The target is a DUF4348 domain-containing protein from Cloacibacterium, possibly just one domain of it, with this sequence: MKIILPIFILIIFSNCQDQKIENNFNPQENQVLTVEEDFNAFFEKFKKDSVFQKQRVVFPLKVRIFNTDNLKTEENSLEEKNYEFLKIDENEVSIEKKISKDSVKIILKGKDNGIYIETQFLKDNGIWKLESYNDQST

The site is a stretch of strands and adjoining loops. It is met by a helical minibinder of 94 residues, which starts as: DIEYFLKDVVGVDENGDLDEAVENAREFVSLLRKKLKRVDPDSEALFFFIDNLERVFERFGKQSISAEEYYELLRKAPFLNGKLQKVIEFILNN

Backbone model:
């Protein structure tokens, strides 16, 4: 029988720093704008850390896969329990970024193979999450 | 099969001229792009497939000193074997 440790969430009000400058202990502001996450820093961690990666996926994950047998794109939703680490081998693929204000598309292109994978990231409440996965590899 | 595809569809003949074979491959890629623009102009995957095909044809063309070598490199290339021909038939026949 597994022992599951409870997760304790410690909410820390920043009462020592804010007293001198803004006096802005608005709980709504603390919830909305605690940190604005840089995409490049996020993506470097996302690529390497399987626990972090899974935590930053929107479930059910929208999945599209091009099927070369019938030349049709199949659409599915992937549940958290079935999610597997997205491993990016930069020796086999190149990475292209298409950046918008609150959205980044990462395109993985095979160097000497038919890999073509688009991943869509959206920024929500200041943090980046993977919203969709589109495998159009041939 | 791959031999029919290279010799009769693309125009890469191992007994022919290398420069002609390379040019025939370029014209074939151009034909695929023109056809795809009409069939599915918004398909990033299929345009990337054509780009990959072009890269293979160009790389081996520069690498080769004879049409025989060019043909053999293409015939053995993993990308050009398997399901490639089904994708090309879709583009050409629609």
């Amino acid at each position: 029988m597994k022992i599951i440790l409870p997760i304790f969430i410690l909410i820390i009000f920043s009462n020592c720093q804010d007293q001198k400058i803004e006096n802005n202990f608005n709980p709504q502001e603390n919830q909305v704008l605690t940190v604005e996450e840089d995409f490049n820093a996020f993506f470097e961690k996302f690529k390497k850390d399987s626990v972090f990666q899974k935590q930053r996926v929107v479930f059910p994950l929208k999945v599209r896969i091009f099927n070369t047998d019938n030349l049709k794109t199949e659409e599915n939703s992937l549940e958290e329990k079935n999610y597997e680490f997205l491993k990016i081998d930069e020796n086999e693929v190149s990475i292209e970024k298409k950046i918008s204000k609150d959205s980044v598309k990462i395109i993985l292109k095979g160097k000497d193979n038919g890999i073509y994978i688009e991943t869509q990231f959206l920024k929500d409440n200041g943090i980046w999450k993977l919203e969709s996965y589109n495998d159009q590899s041939t | 099969d791959i031999e029919y595809f290279l010799k009769d569809v693309v125009g890469v003949d191992e007994n022919g001229d290398l420069d002609e074979a390379v040019e025939n491959a370029r014209e074939f890629v151009s034909l695929l792009r023109k056809k795809l623009k009409r069939v599915d102009p918004d398909s990033e995957a299929l345009f990337f497939f054509i780009d990959n095909l072009e890269r293979v044809f160009e790389r081996f063309g520069k690498q080769s000193i004879s049409a025989e070598e060019y043909y053999e490199l293409l015939r053995k290339a993993p990308f050009l074997n398997g399901k490639l021909q089904k994708v090309i038939e879709f583009i050409l026949n629609n």

On the target, F66, L71 and Y116 offer nonpolar surface in the strands, while the loops present acidic D69 and D112 and polar T68, Q136 and T138. The binder engages them mainly through helices 3 and 5. All structures and binding effects here are computed, not measured. Each variant is made from the best design so far, called the parent, and every mutation is in the binder.

What does V87->W do? In helix 5, V87 only grazes the target's L71.

Predicted affinity is lower, and the starting design remains the parent. The variant has no reliable modelled placement, so the cause is uncertain, but tryptophan may be too bulky for the space beside L71.

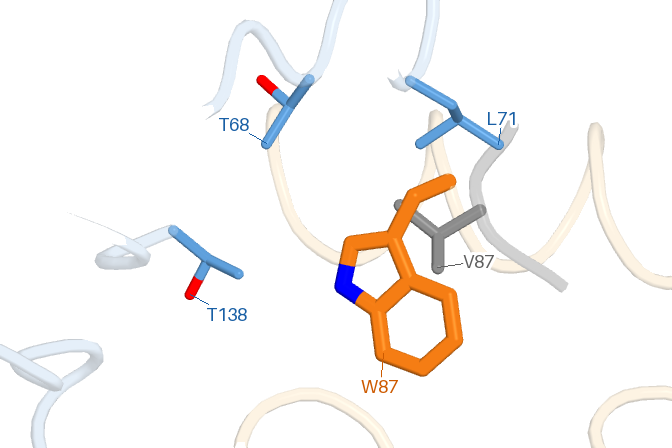
V87->W is shown near target T68, L71 and T138, with the old side chain gray, the new one orange and target residues blue. These views use one predicted model apiece and draw its polar contacts as dashes; a bond that most other predictions lack is treated as absent in the text.

What happens when N52->D is paired with K83->R? N52, in helix 3, brushes target N113 and G114. K83, in helix 5, rests on target T68 and forms a salt bridge with D69.

The pair is predicted to stabilize the complex greatly and is carried forward. R83 keeps the T68 contact and trades the salt bridge for packing on target T138 and a hydrogen bond to its backbone. D52 only skims G114. Binder F79 gains contact with target D112, while binder R55 loses its bond to the target's G110 backbone. Arginine's long reach and multiple hydrogen-bond donors plausibly help, though the two mutations are not separated.

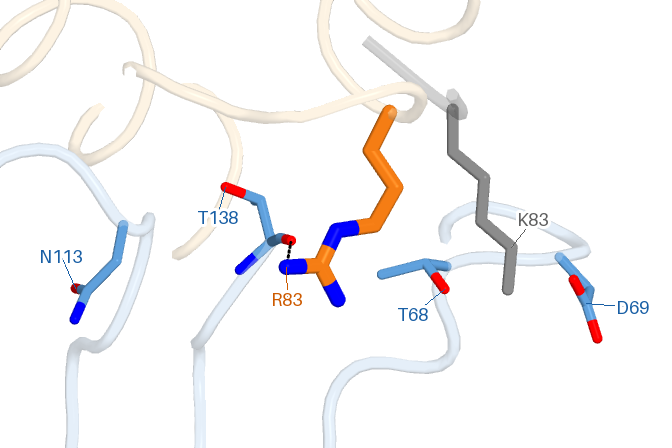
K83->R is shown with target T68, D69, N113 and T138.

How do A45->M and L80->R fare? A45, in helix 3, sits against target F66 and Q136, and its backbone bonds to Q136. The loop residue L80 has no lasting contact with the target.

Predicted affinity is far lower, with no dependable binding arrangement, and both are dropped. Methionine may crowd a spot where the helix lies close to the target, or arginine may disturb the binder's own loop.

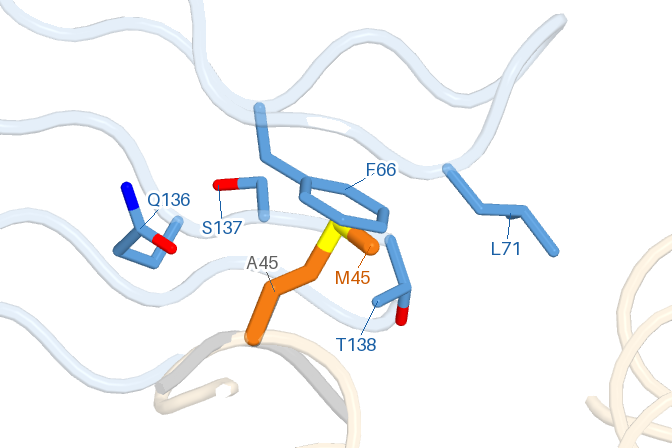
A45->M is overlaid on the parent's pose near target F66, Q136 and T138.

What about F49->N, S66->T and R83->K? F49, in helix 3, lies on target T138, and the loop residue S66 makes no regular contact. R83 touches target T68 and T138 and bonds to the T138 backbone.

This set is predicted to destabilize the complex severely, so the parent stays. No clear pose emerges. Removing both the ring and the arginine may loosen the hold on T138 from two sides.

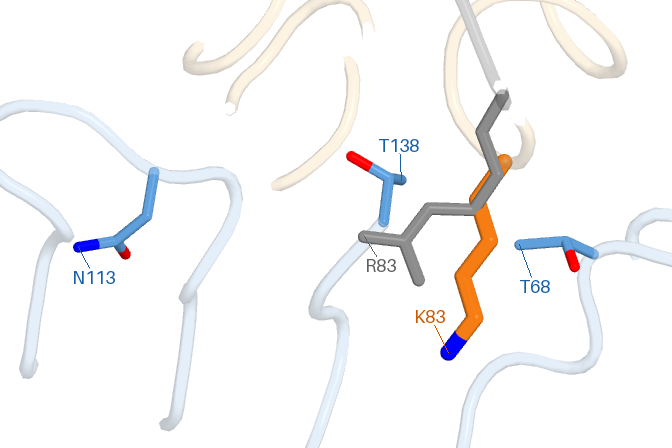
R83->K appears beside target T68, N113 and T138.

What follows from S43->T, F48->V and F79->M? F48, in helix 3, lies against target Y116 and Q136. In the binder's loops, S43 grazes target F66 and F79 rests on target D112.

Predicted affinity is much lower, and the variant, which cannot be placed with confidence, is set aside. Valine probably cannot cover Y116 as a ring does, but either loop mutation could share the blame.

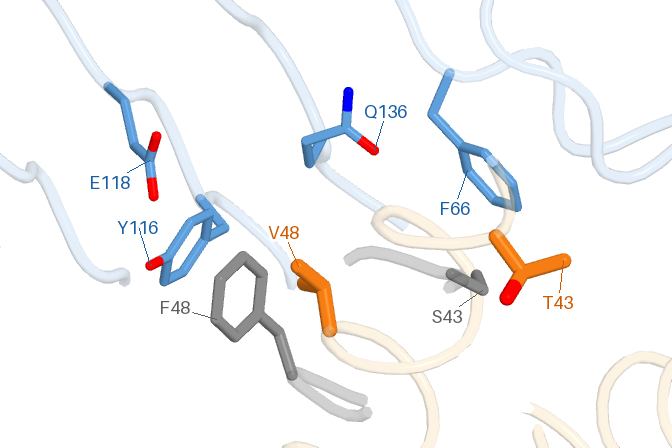
F48->V and S43->T are drawn with target F66, Y116, E118 and Q136.

How does the complex respond to F48->Y, R83->L and F90->Y? F48 contacts target Y116 and Q136, R83 holds target T68 and T138, and F90, in helix 5, leans on target L71.

Predicted affinity is higher, making this the parent. Y48 keeps the ring's packing and adds hydrogen bonds to target Y116 and E118. Y90 stays on L71 and bonds to target K72. L83 retains only packing on T138, binder F79 leaves target D112, and binder K86 loses a bond to the target's D69 backbone. The new hydroxyls may outweigh these losses by reaching polar neighbours without giving up aromatic contact.

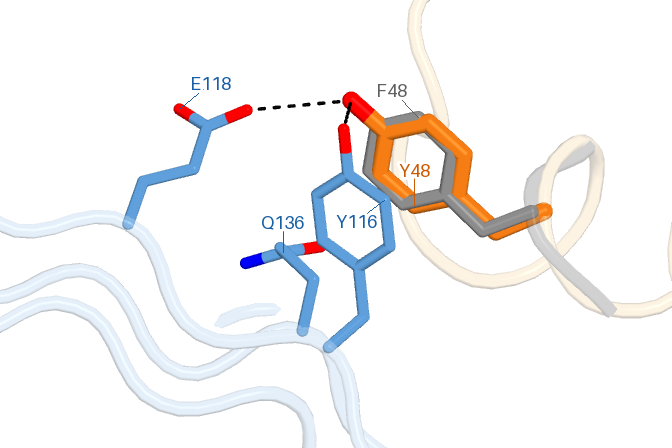
F48->Y is shown against target Y116, E118 and Q136.

What is the effect of F49->Q with D52->S? In this parent, F49 only brushes target T138, and D52 does the same to G114.

The mutations are predicted to destabilize the complex strongly and are not kept. Q49 bonds to target T138 and the G114 backbone, while S52 has no stable contact. The binder shifts, and its Y48 loses both hydrogen bonds and its packing on target Q136. Those losses may cost more than glutamine's new bonds repay.

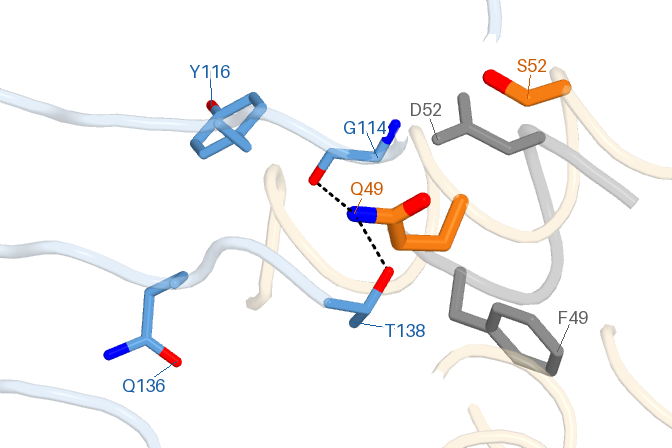
F49->Q and D52->S appear with target G114, Y116, Q136 and T138.

And if D52->S comes with L83->R? D52 lies at the edge of target G114, and L83 rests on target T138.

The parent stands, as predicted affinity is lower. S52 grazes target N113, R83 bonds to target T68, and binder F79 engages the target loop from D112 to G114. However, binder Y48 loses its links to target E118 and Q136, which may explain the decline.

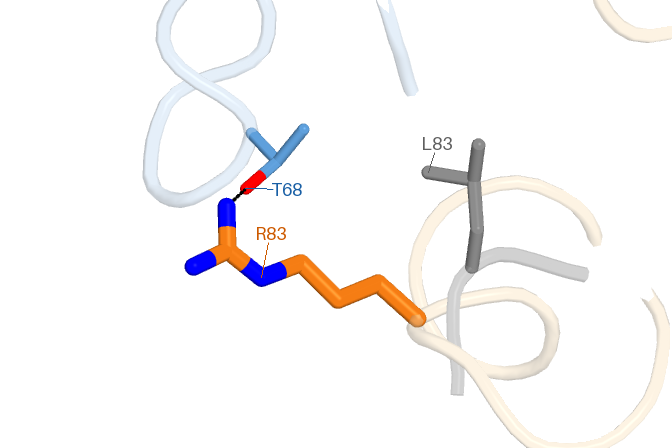
L83->R is shown near target T68, with the parent overlaid on the new pose.

What comes of Y48->F, F49->Q and Y90->F? Besides their ring contacts, Y48 bonds to target Y116 and E118, and Y90 to target K72. F49 lightly touches target T138.

Predicted affinity is far lower, and the variant is discarded. In a shifted pose, F48 lies on target K109 and Y116, Q49 makes only glancing contacts, and F90 comes away from the target. Binder E44 swaps its salt bridge from target R64 to K98. Losing the hydroxyls plausibly weakens the anchoring of both helices, and Q49 may add to the cost.

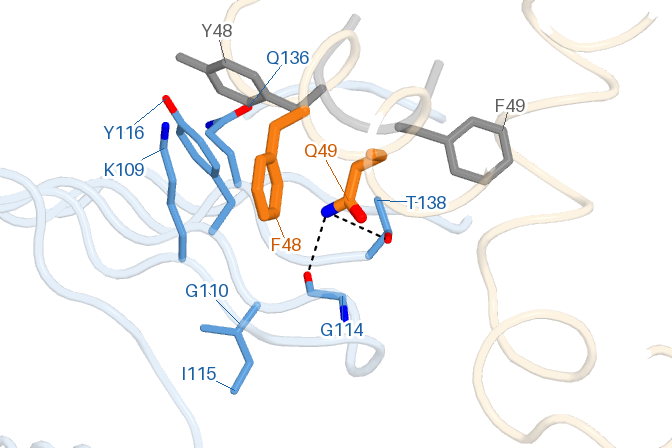
Y48->F and F49->Q are drawn near target K109, G114, Y116 and T138.

How does Y48->F behave alongside D52->S and L83->R? Y48 bonds to target Y116 and E118, D52 skims target G114, and L83 sits on target T138.

Together they are predicted to destabilize the complex greatly, leaving the parent in place. The binder shifts, its E44 again pairing with target K98. F48 meets target K109, G110 and Y116, S52 bonds to the target's N113 backbone, and R83 bonds to target T68. Since D52->S and L83->R cost less when Y48 is retained, the hydroxyl appears to matter.

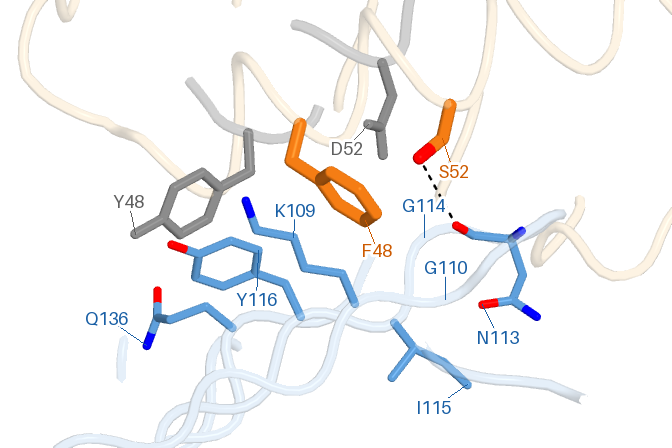
Y48->F and D52->S are shown with target K109, G110, N113 and Y116.

What do Y48->F and Y90->F do by themselves? They remove just the hydroxyls that bond to target Y116, E118 and K72.

Predicted affinity is lower, so both tyrosines stay. The rings still rest on target Y116 and L71, but the hydrogen bonds are gone, as is packing on target Q136. This suggests that at least one hydroxyl contributes.

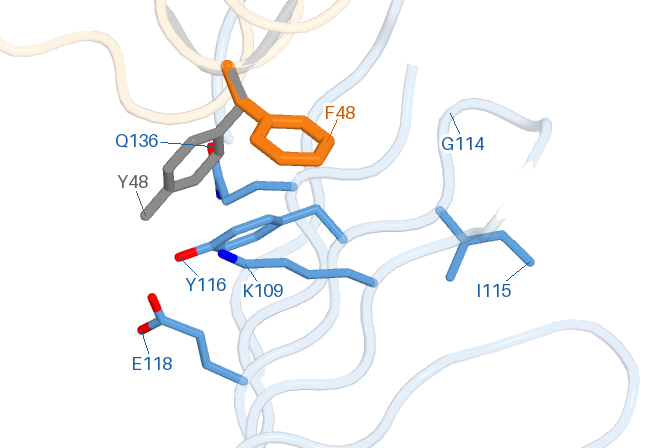
Y48->F appears among target K109, Y116, E118 and Q136.

What does F49->Q do alone? The parent's ring makes only faint contact with target T138.

It is predicted to destabilize the complex sharply and is not adopted. No trustworthy pose results, and so faint a contact does not explain the loss. The ring may help support the binder's own structure in this parent.

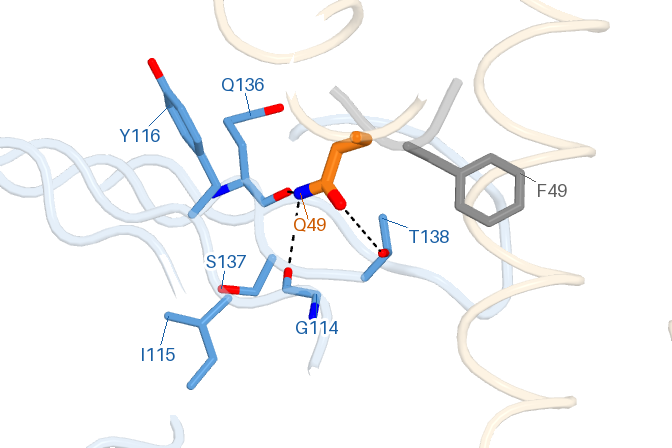
F49->Q is shown near target G114, Y116, Q136 and T138.

What happens with E44->A, A45->Y and Y48->H, all in helix 3? E44 pairs with target R64, bonds to N134 and touches Q136, though it sits near the like-charged E118. A45 fits against target F66 and Q136, and Y48 bonds to target Y116 and E118.

Predicted affinity is much lower, no convincing placement is found, and the parent is unchanged. Any relief of charge repulsion seems outweighed by lost bonds or crowding. Both variants that enlarge A45 fare badly, though neither isolates it.

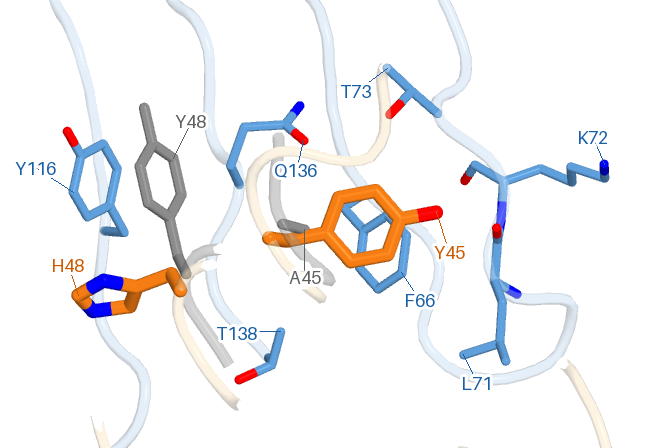
Y48->H and A45->Y are overlaid on the parent's pose near target F66, L71, Y116 and Q136.

How does L83->F fare? The leucine rests on target T138.

This mutation is predicted to stabilize the complex and joins the parent. F83 reaches target T68 and L71 as well as T138. Its broad ring probably covers nonpolar surface that leucine leaves open.

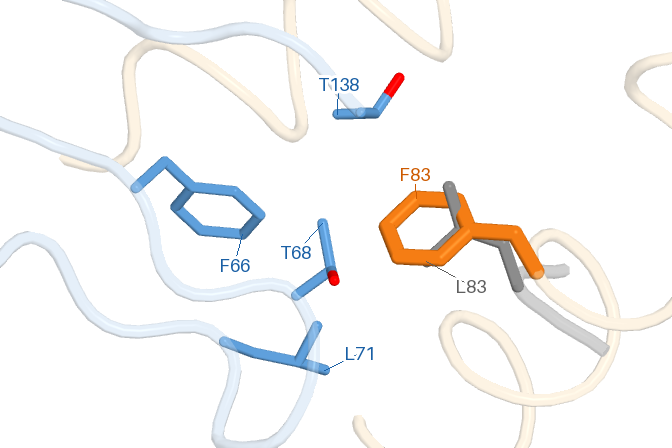
L83->F is drawn with target F66, T68, L71 and T138.

What results from F49->Q, D52->S and F83->R? F49 now lies on target T138, D52 grazes target G114, and F83 spans target T68, L71 and T138.

Predicted affinity is higher, and all three are carried forward. Q49 bonds to the target's G114 backbone and touches G114 and T138. R83 lies on T68 and T138 and bonds to the T138 backbone, while S52 only brushes target D112. The pose shifts, taking binder E44 from target R64 to K98, binder A45 onto target Y116, and binder Y48 onto target K109.

With S52 present, Q49 without R83 and R83 without Q49 each lower predicted affinity in earlier variants. The two therefore seem to cooperate, perhaps by securing one pose through the target's backbone. The shift alone is an unlikely explanation, since similar shifts accompany losses.

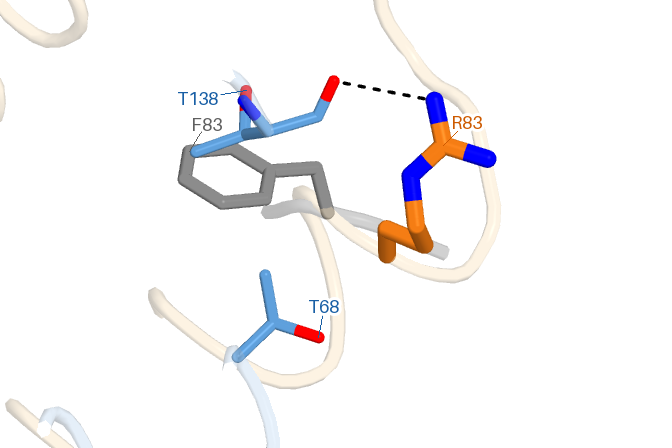
F83->R is shown with target T68 and T138, with the parent overlaid on the new pose.

What about Y48->F, S52->N and L84->F? Y48 now lies on target K109 and Y116 and bonds to the G110 backbone. S52 grazes target D112, and L84, in helix 5, grazes target T138.

The combination is predicted to destabilize the complex greatly and is dropped. F48 keeps its packing but lacks the hydrogen bond, and N52 and F84 make only marginal contacts. Binder L46 leaves target F66, and binder R55 loses its salt bridge with target D112. The missing hydroxyl is a likely contributor, although it is not isolated.

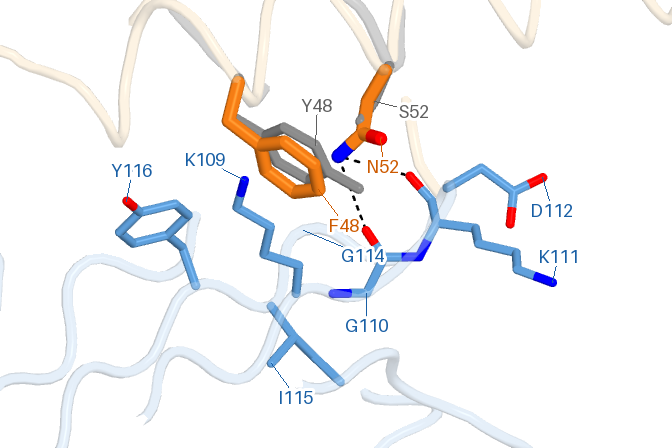
Y48->F and S52->N appear with target K109, G110, D112 and Y116.

Which design is best overall? It differs from the start by F48->Y, F49->Q, N52->S, K83->R and F90->Y. Its predicted affinity is far higher than the starting design's, and its interface is modelled with confidence.

Its sequence is: DIEYFLKDVVGVDENGDLDEAVENAREFVSLLRKKLKRVDPDSEALFYQIDSLERVFERFGKQSISAEEYYELLRKAPFLNGRLQKVIEYILNN

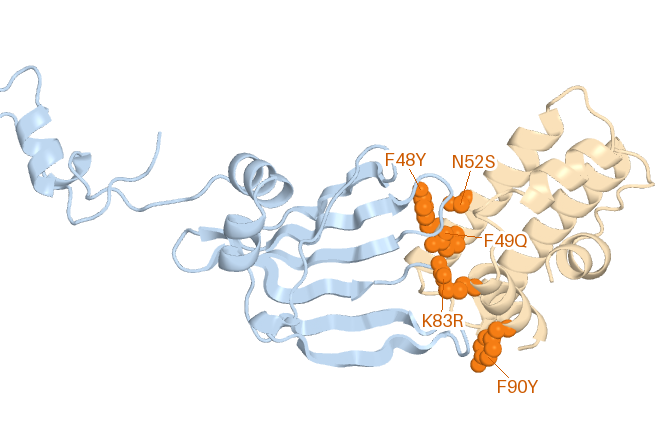
The whole final complex is shown with the target pale blue, the binder pale orange and side chains that differ from the start as orange spheres.

What does this target want from a binder? The predictions favor tyrosine at binder position 48, with its ring on target Y116 and K109 and its hydroxyl hydrogen-bonded. They favor Q49 and R83 together, bonding to the target's backbone at G114 and T138, accompanied by S52, whose own role is unclear. When position 49 is phenylalanine, phenylalanine at 83 is preferred to leucine.

Around this core, the best model covers target F66 with binder L46, target L71 with binder V87 and Y90, and the target's D112 to G114 loop with binder F79. Opposite charges complete the interface: binder R55 and R59 meet target D112, binder K86 meets target D69, and binder E44 meets target K98.

The predictions argue against tryptophan at 87, against Q49 without R83 and, less directly, against enlarging A45 or removing the ring or hydroxyl of Y48.